The starting design was an 86-residue minibinder that rested mainly through its fourth and fifth helices against a helical face of its target, an antitoxin SocA-like Panacea domain-containing protein from unclassified Thermoproteota.

Target sequence: MARDADLSLLISTIYFSKGEIKGRKRLQKTVCILKYAHNIPFDFNFRPYFYGPYSEQLADAMNVLEAVGLVVEVEDPLPSGIIQYDYFLTKKGDKVAEDIVSKRVHDKNLLSTLKTAVAKISSLETSDLVVMAKSVIQ

Starting design: MRRRRERFEPRKFKSLEEFFEYLKERLKNERARKRAQEVYNFLKRYSKDEKEAEKIFQAFAKVFERMRLTPEEFLDLLMFLKDLLQ

Predicted structure:
């Protein structure tokens, strides 16, 4: 089982998103779309929910990355009064991501596919990602 | 009806040390237990204080439980993290 590959791909995803992903919802839908629409080999299981697919396993993986100091979750109060939680690579996380992308992941076609897909996803609104994630999980 | 599997119960354990002793008891052989000890020793040095060690412990316990990992699968993940953080 390739749970180490999940962490490598997850760190690389944040790295290709310029070191940040703004919102737990955005993170969930991003990874779901990468898995099902772009054939990125994440092993996280996504379940359908009212607000779109969700993976507890992905949330737990992010908690590990935060606990070991590679990622930080920052509160982002929105105008609506809702608190959004944004993810940023730490300085250590960025260094680790550079090492992963340059040395540890040997499948360079996979990395290129991931980078391109992340760039496309990053240009979209979170609401669009929710719709896309619902579509690709069917 | 929720399907059960063998799982760590975090409320029974108060430290990273206790968690790793639990893990070692469930590993199949002495080689695996030695590798688990190596990971524990690394994480102990990596954690700067008890609060950081507790945070790491809780995150790992959750992953072990929720991802339904075998003790061996979890050890492999921990070895990967050790290598990544060095």
């Amino acid at each position: 089982m390739a749970r180490d590959a999940d962490l490598s791909l997850l760190i690389s995803t944040i790295y290709f998103s310029k070191g940040e992903i703004k919102g737990r919802k955005r993170l969930q839908k991003t990874v779901c779309i990468l898995k099902y629409a772009h054939n990125i080999p994440f092993d996280f299981n996504f379940r359908p929910y009212f607000y779109g697919p969700y993976s507890e396993q992905l949330a737990d993986a992010m908690n590990v990355l935060e606990a070991v100091g590679l990622v930080v979750e920052v509160e982002d109060p929105l105008p609506s009064g809702i608190i959004q939680y944004d993810y940023f690579l730490t300085k250590k996380g960025d260094k680790v991501a550079e090492d992963i992308v340059s040395k540890r992941v040997h499948d360079k076609n996979l990395l290129s596919t991931l980078k391109t897909a992340v760039a496309k996803i990053s240009s979209l609104e979170t609401s669009d990602l929710v719709v896309m994630a619902k579509s690709v999980i069917q | 009806m929720r399907r059960r599997r063998e799982r760590f119960e975090p409320r029974k354990f108060k430290s990273l040390e206790e968690f790793f002793e639990y893990l070692k008891e469930r590993l199949k052989n002495e080689r695996a237990r030695k590798r688990a000890q190596e990971v524990y020793n690394f994480l102990k040095r990596y954690s700067k204080d008890e609060k950081e060690a507790e945070k790491i412990f809780q995150a790992f316990a959750k992953v072990f439980e929720r991802m339904r990992l075998t003790p061996e699968e979890f050890l492999d993940l921990l070895m990967f993290l050790k290598d990544l953080l060095q």

The binder's hydrophobic side chains covered target L7, V64, A67, V68 and L70. Around this patch, binder R66 formed salt bridges with target E56 and D60, and binder D83 paired with target R104. All structures and effects on binding described here were computed, not measured. Each design was built on the template, meaning the best design so far.

Y46→W made predicted binding much weaker. The tyrosine, in binder helix 3, had leaned on target V68 and hydrogen-bonded to its backbone and to target K92. Tryptophan kept the V68 interactions but lost the bond to K92, and its bulkier ring may also have been hard to accommodate.

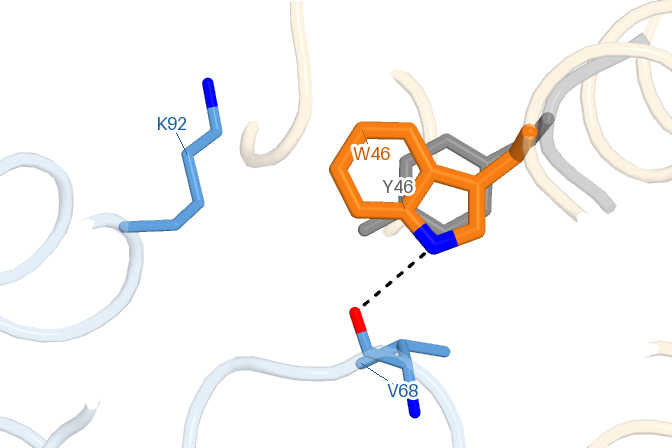
Y46→W, with the old side chain in gray, the new one in orange, and target V68 and K92 in blue. Throughout, dashed lines are the polar contacts of just the one model drawn; some don't hold up in repeat predictions, and the text doesn't count them.

L85→Q, in helix 5, was computed to be strongly unfavorable. Leucine had nestled against target V68 and L70, whereas glutamine could not be placed reliably. A polar amide was probably a poor match for this greasy surface.

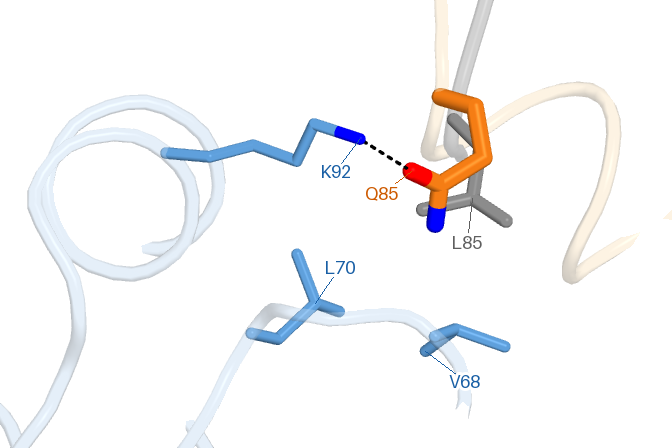
L85→Q near target V68, L70 and K92.

With R66→V, in helix 4, the modelled interaction got weaker. Valine touched target Q57 but could not replace arginine's salt bridges to target E56 and D60. Binder K62 picked up a bridge to D60, which apparently did not make up the loss.

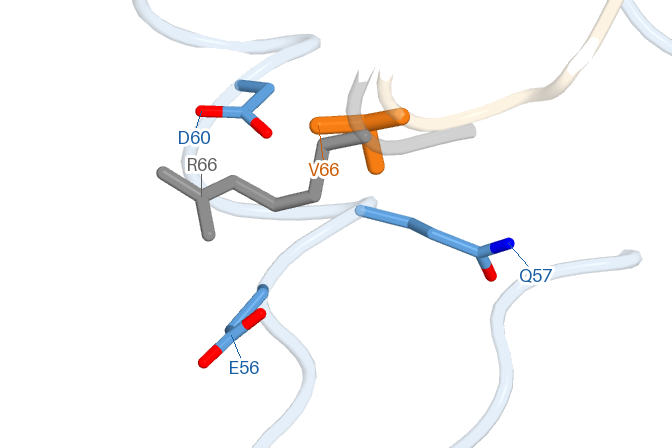
R66→V beside target E56, Q57 and D60.

I56→F + A59→M came out far behind in the prediction. On helix 4, phenylalanine kept isoleucine's contact with target A67, while methionine reached beyond target V64 to N63 and A67. These contacts did not explain the drop, though enlarging neighboring side chains together may have crowded the interface.

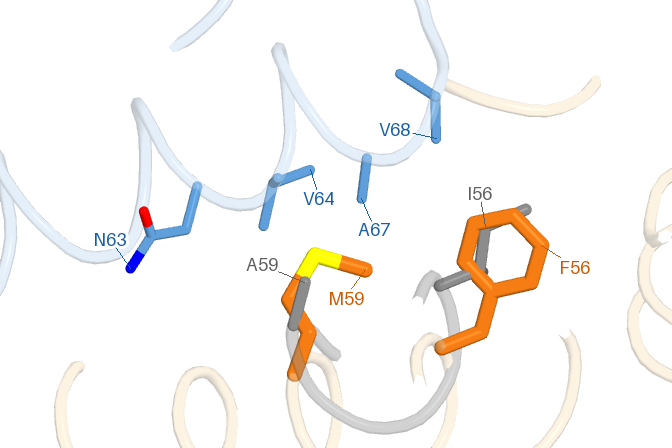
I56→F + A59→M with target N63, V64, A67 and V68.

L69→E + L81→A was predicted to diminish binding sharply. Binder L69, in a loop, had lain against target R3, and L81, in helix 5, against target L7. Neither replacement held a lasting contact, even though glutamate could in principle pair with arginine. Lost nonpolar contact at either site could have been responsible.

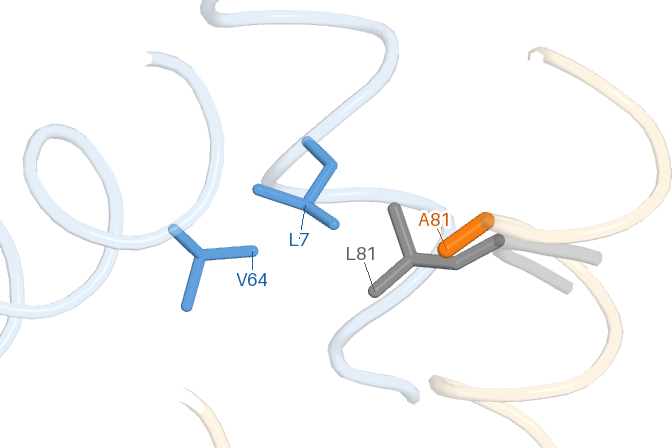
L81→A with target L7 and V64.

Predicted binding was weaker for Y46→D + R66→N + L81→V. The short aspartate lost tyrosine's hold on target V68 and K92, asparagine made hydrogen bonds to target E56 and D60 in place of salt bridges, and valine met target V68 instead of L7. Their separate costs could not be told apart.

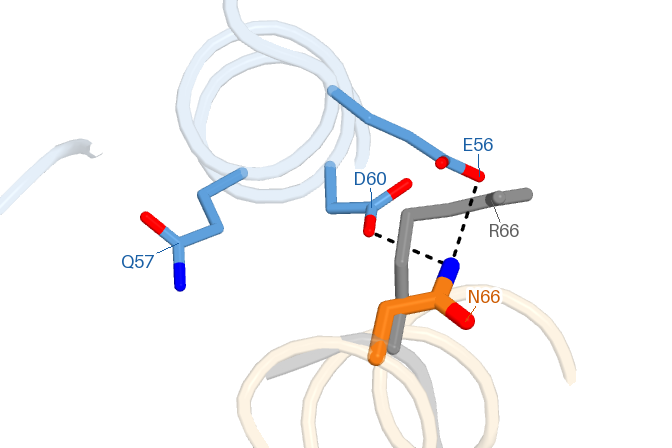
R66→N facing target E56, Q57 and D60.

K55→I + R68→K + F80→L left the modelled interaction much weaker. Isoleucine only grazed target A67, where lysine had rested, and binder loop position 68 had no stable contact before or after. Leucine at 80 kept target D4 but lost L7, while binder L77 slipped off target R3. Uncovering L7 was one plausible cause.

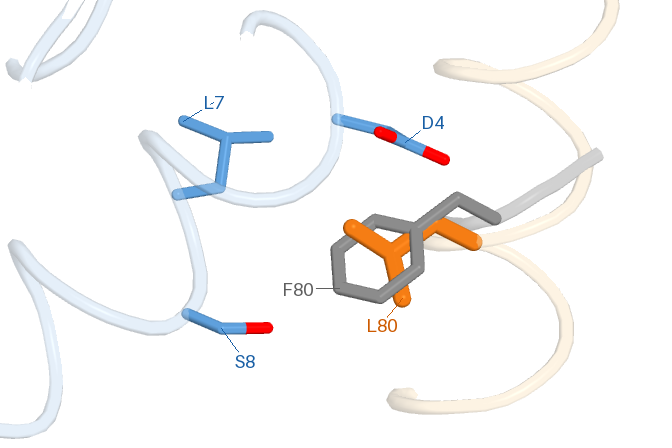
F80→L near target D4, L7 and S8.

F60→L was predicted to boost binding, and this design replaced the starting one as the template. Both side chains met target V64 from helix 4, so the visible gains lay elsewhere. Binder Y46 settled against target K92, binder I56 reached target V68, and the backbone of binder L85 hydrogen-bonded to K92. A smaller but still hydrophobic residue may have let the surrounding surfaces fit more closely.

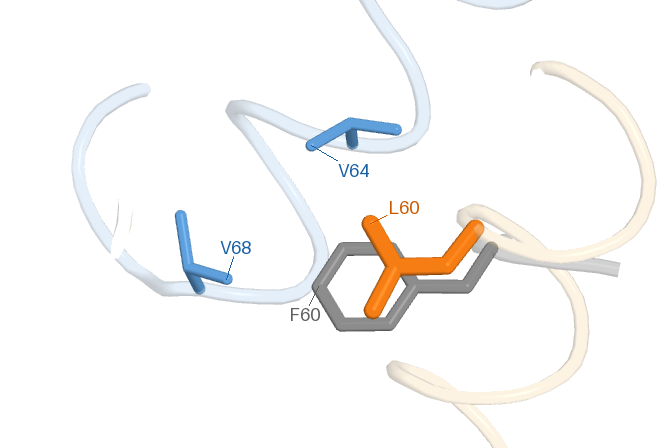
F60→L beside target V64 and V68.

I56→M + K62→I + M67→A, all in helix 4, was computed to be unfavorable. Methionine at 56 preserved the contacts with target A67 and V68, but isoleucine at 62 hardly reached target D60. Alanine at 67 gave up target R3 and Q57 for a faint touch on target M1. Binder R66 also lost its bridge to target E56 and its contact with Q57, and binder L69 left R3, suggesting that this whole edge had loosened.

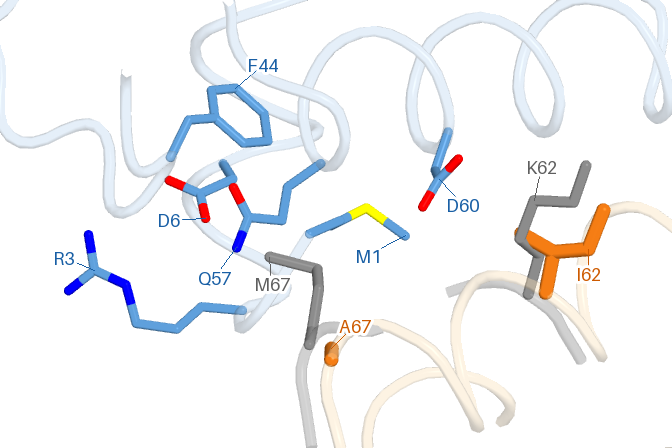
K62→I + M67→A with target M1, R3, F44, Q57 and D60.

L84→E left predicted binding about the same and was not kept. Leucine, in helix 5, had touched target V96, I100 and R104. Glutamate lost I100 and gained a salt bridge to R104, but it also sat near the like charge of target D99. Attraction and repulsion may have roughly cancelled, amid mixed gains and losses elsewhere.

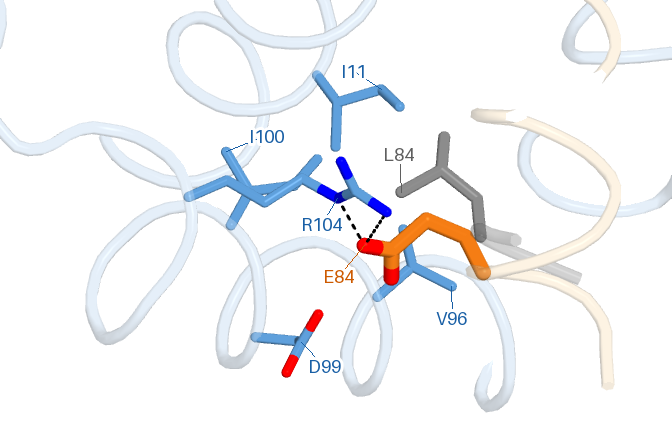
L84→E among target V96, D99, I100 and R104.

V63→Y + D76→N came out ahead in the prediction and became the template. In the previous template, valine had touched only target D60, whereas tyrosine stretched from helix 4 across target D60, A61 and V64. Binder K62 gained a salt bridge to D60, although some contacts with target R3 and K92 lapsed. Position 76, in helix 5, made no persistent contact in either form, so the broad ring was the likelier contributor, though it was not tested alone.

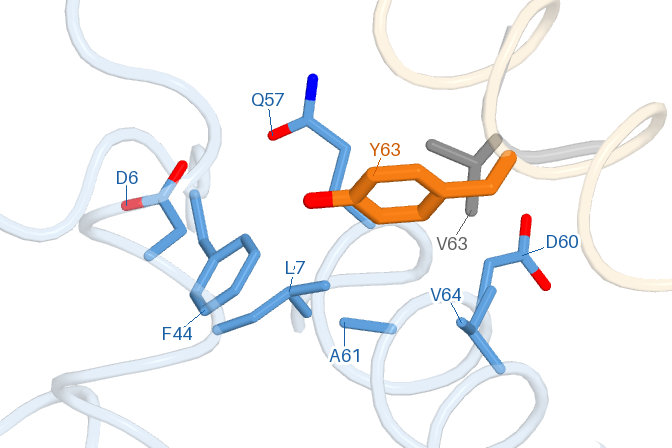
V63→Y with nearby target residues, including D60, A61 and V64.

Y46→E weakened the modelled interaction. Glutamate merely brushed target K92 and lost both the contact with target V68 and the hydrogen bond to its backbone. A carboxylate cannot donate a hydrogen bond as tyrosine's hydroxyl can, which may explain why a nearby opposite charge was not enough.

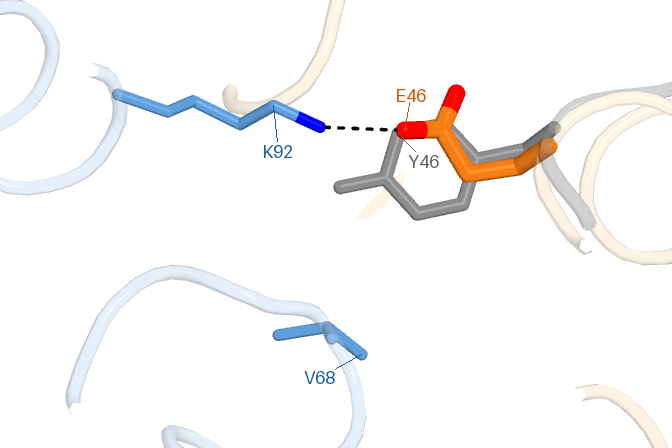
Y46→E near target V68 and K92.

M67→A, now on its own, came out behind in the prediction. In this template methionine reached target F44 and Q57, while alanine scarcely met Q57. The bridge from binder K62 to target D60 also disappeared. A long, flexible side chain seemed useful for spanning the gap here.

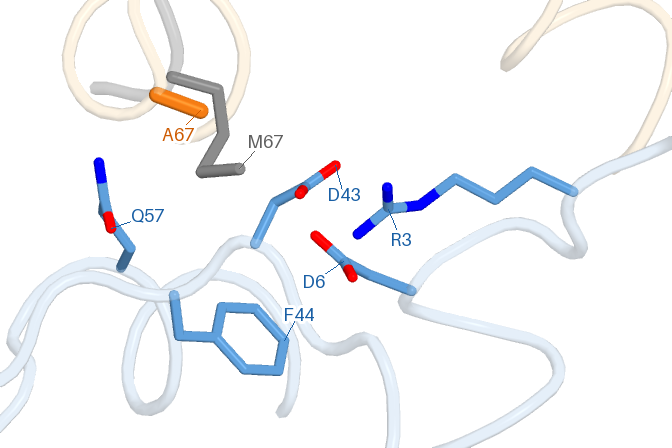
M67→A with target R3, D6, D43, F44 and Q57.

With E9→L + K12→R + F74→K, predicted binding was stronger, and all three mutations were carried into the template. Neither loop positions 9 and 12 nor position 74 in helix 5 engaged the target consistently, before or after. Binder Y46 regained its contact with target K92, but the contacts offered no clear explanation.

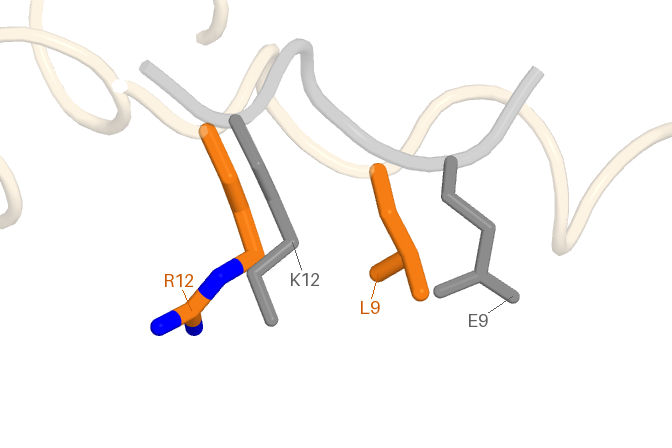
E9→L + K12→R, with no target residue close enough to be drawn.

A59→H made little difference to predicted binding, so the template kept alanine. Histidine added target N63 and A67 to the existing V64 contact, while binder R66 sat less snugly against target D60. Touching more of the target did not in itself bring a computed gain.

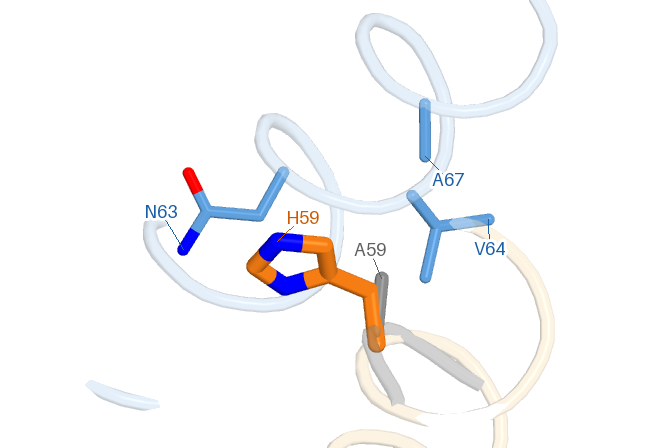
A59→H beside target N63, V64 and A67.

E73→L, in helix 5, was computed to be roughly neutral and was not adopted. The template's glutamate formed a salt bridge with target R3, whereas leucine found no lasting partner. Binder F80 shifted from target D4 to R3 as binder L69 lost R3. The bridge appeared dispensable, perhaps because such pairs compete with water.

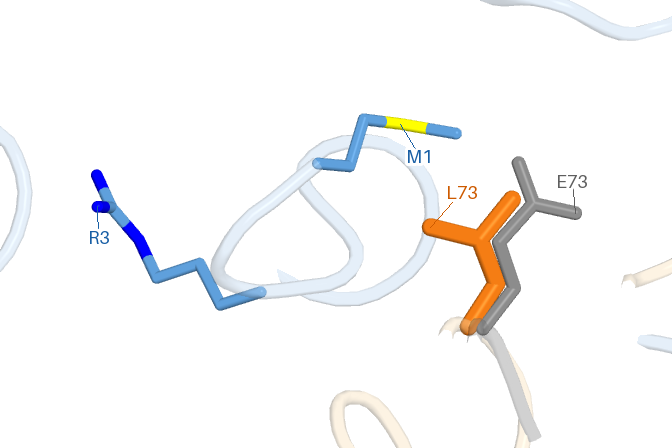
E73→L near target M1 and R3.

Y46→R + K55→R came out level in the prediction, leaving the template unchanged. Arginine at 46 kept the hydrogen bond to the backbone of target V68, without the ring's close fit against V68 and K92. Position 55 only skimmed target A67 either way. A slender hydrogen-bond donor may therefore have been an adequate substitute for tyrosine.

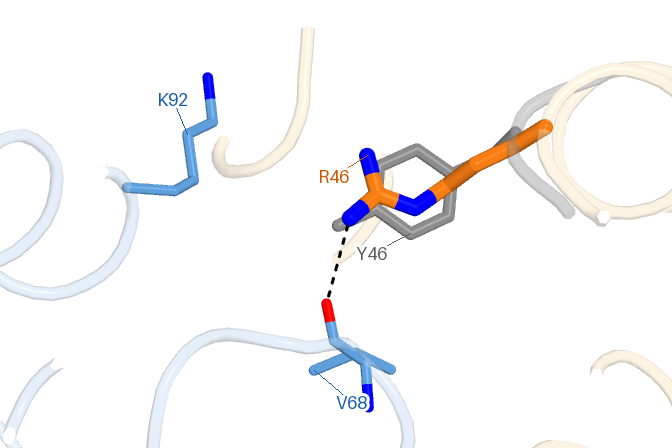
Y46→R with target V68 and K92.

The best design overall carried E9→L + K12→R + F60→L + V63→Y + F74→K + D76→N. Its predicted binding was much stronger than that of the starting design, and its interface was modelled with confidence.

Final design: MRRRRERFLPRRFKSLEEFFEYLKERLKNERARKRAQEVYNFLKRYSKDEKEAEKIFQALAKYFERMRLTPEEKLNLLMFLKDLLQ

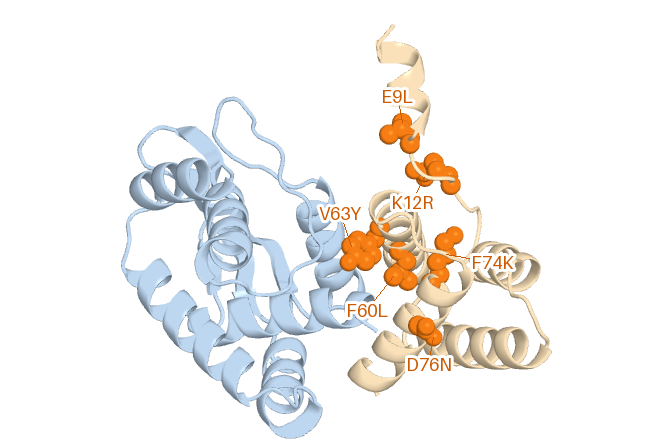
The whole final complex, with the target in pale blue, the binder in pale orange and the mutated side chains as orange spheres.

Against this target, the predictions favored a hydrophobic center of well-matched size: binder I56, A59 and L60 over target V64, A67 and V68, with leucine preferred to phenylalanine at 60 and probably a broad aromatic ring at 63. They also favored a long side chain at binder position 67 to reach target F44 and Q57, and leucine at 85 against target V68 and L70. At the rim, the preferred design set binder K62 and R66 against the acidic patch of target E56 and D60, and retained binder D83 opposite target R104. Binder position 46 was best served by a hydrogen-bond donor to the V68 backbone, either tyrosine or possibly arginine.

Binder positions 59, 73 and 84 each tolerated a substitution without benefit. The predictions disfavored tryptophan or an acidic residue at 46, loss of arginine at 66, alanine at 67 and glutamine at 85. Combined mutations also argued, with less certainty about the individual sites, against enlarging 56 and 59 together or giving up the large hydrophobic side chains at 69, 80 and 81.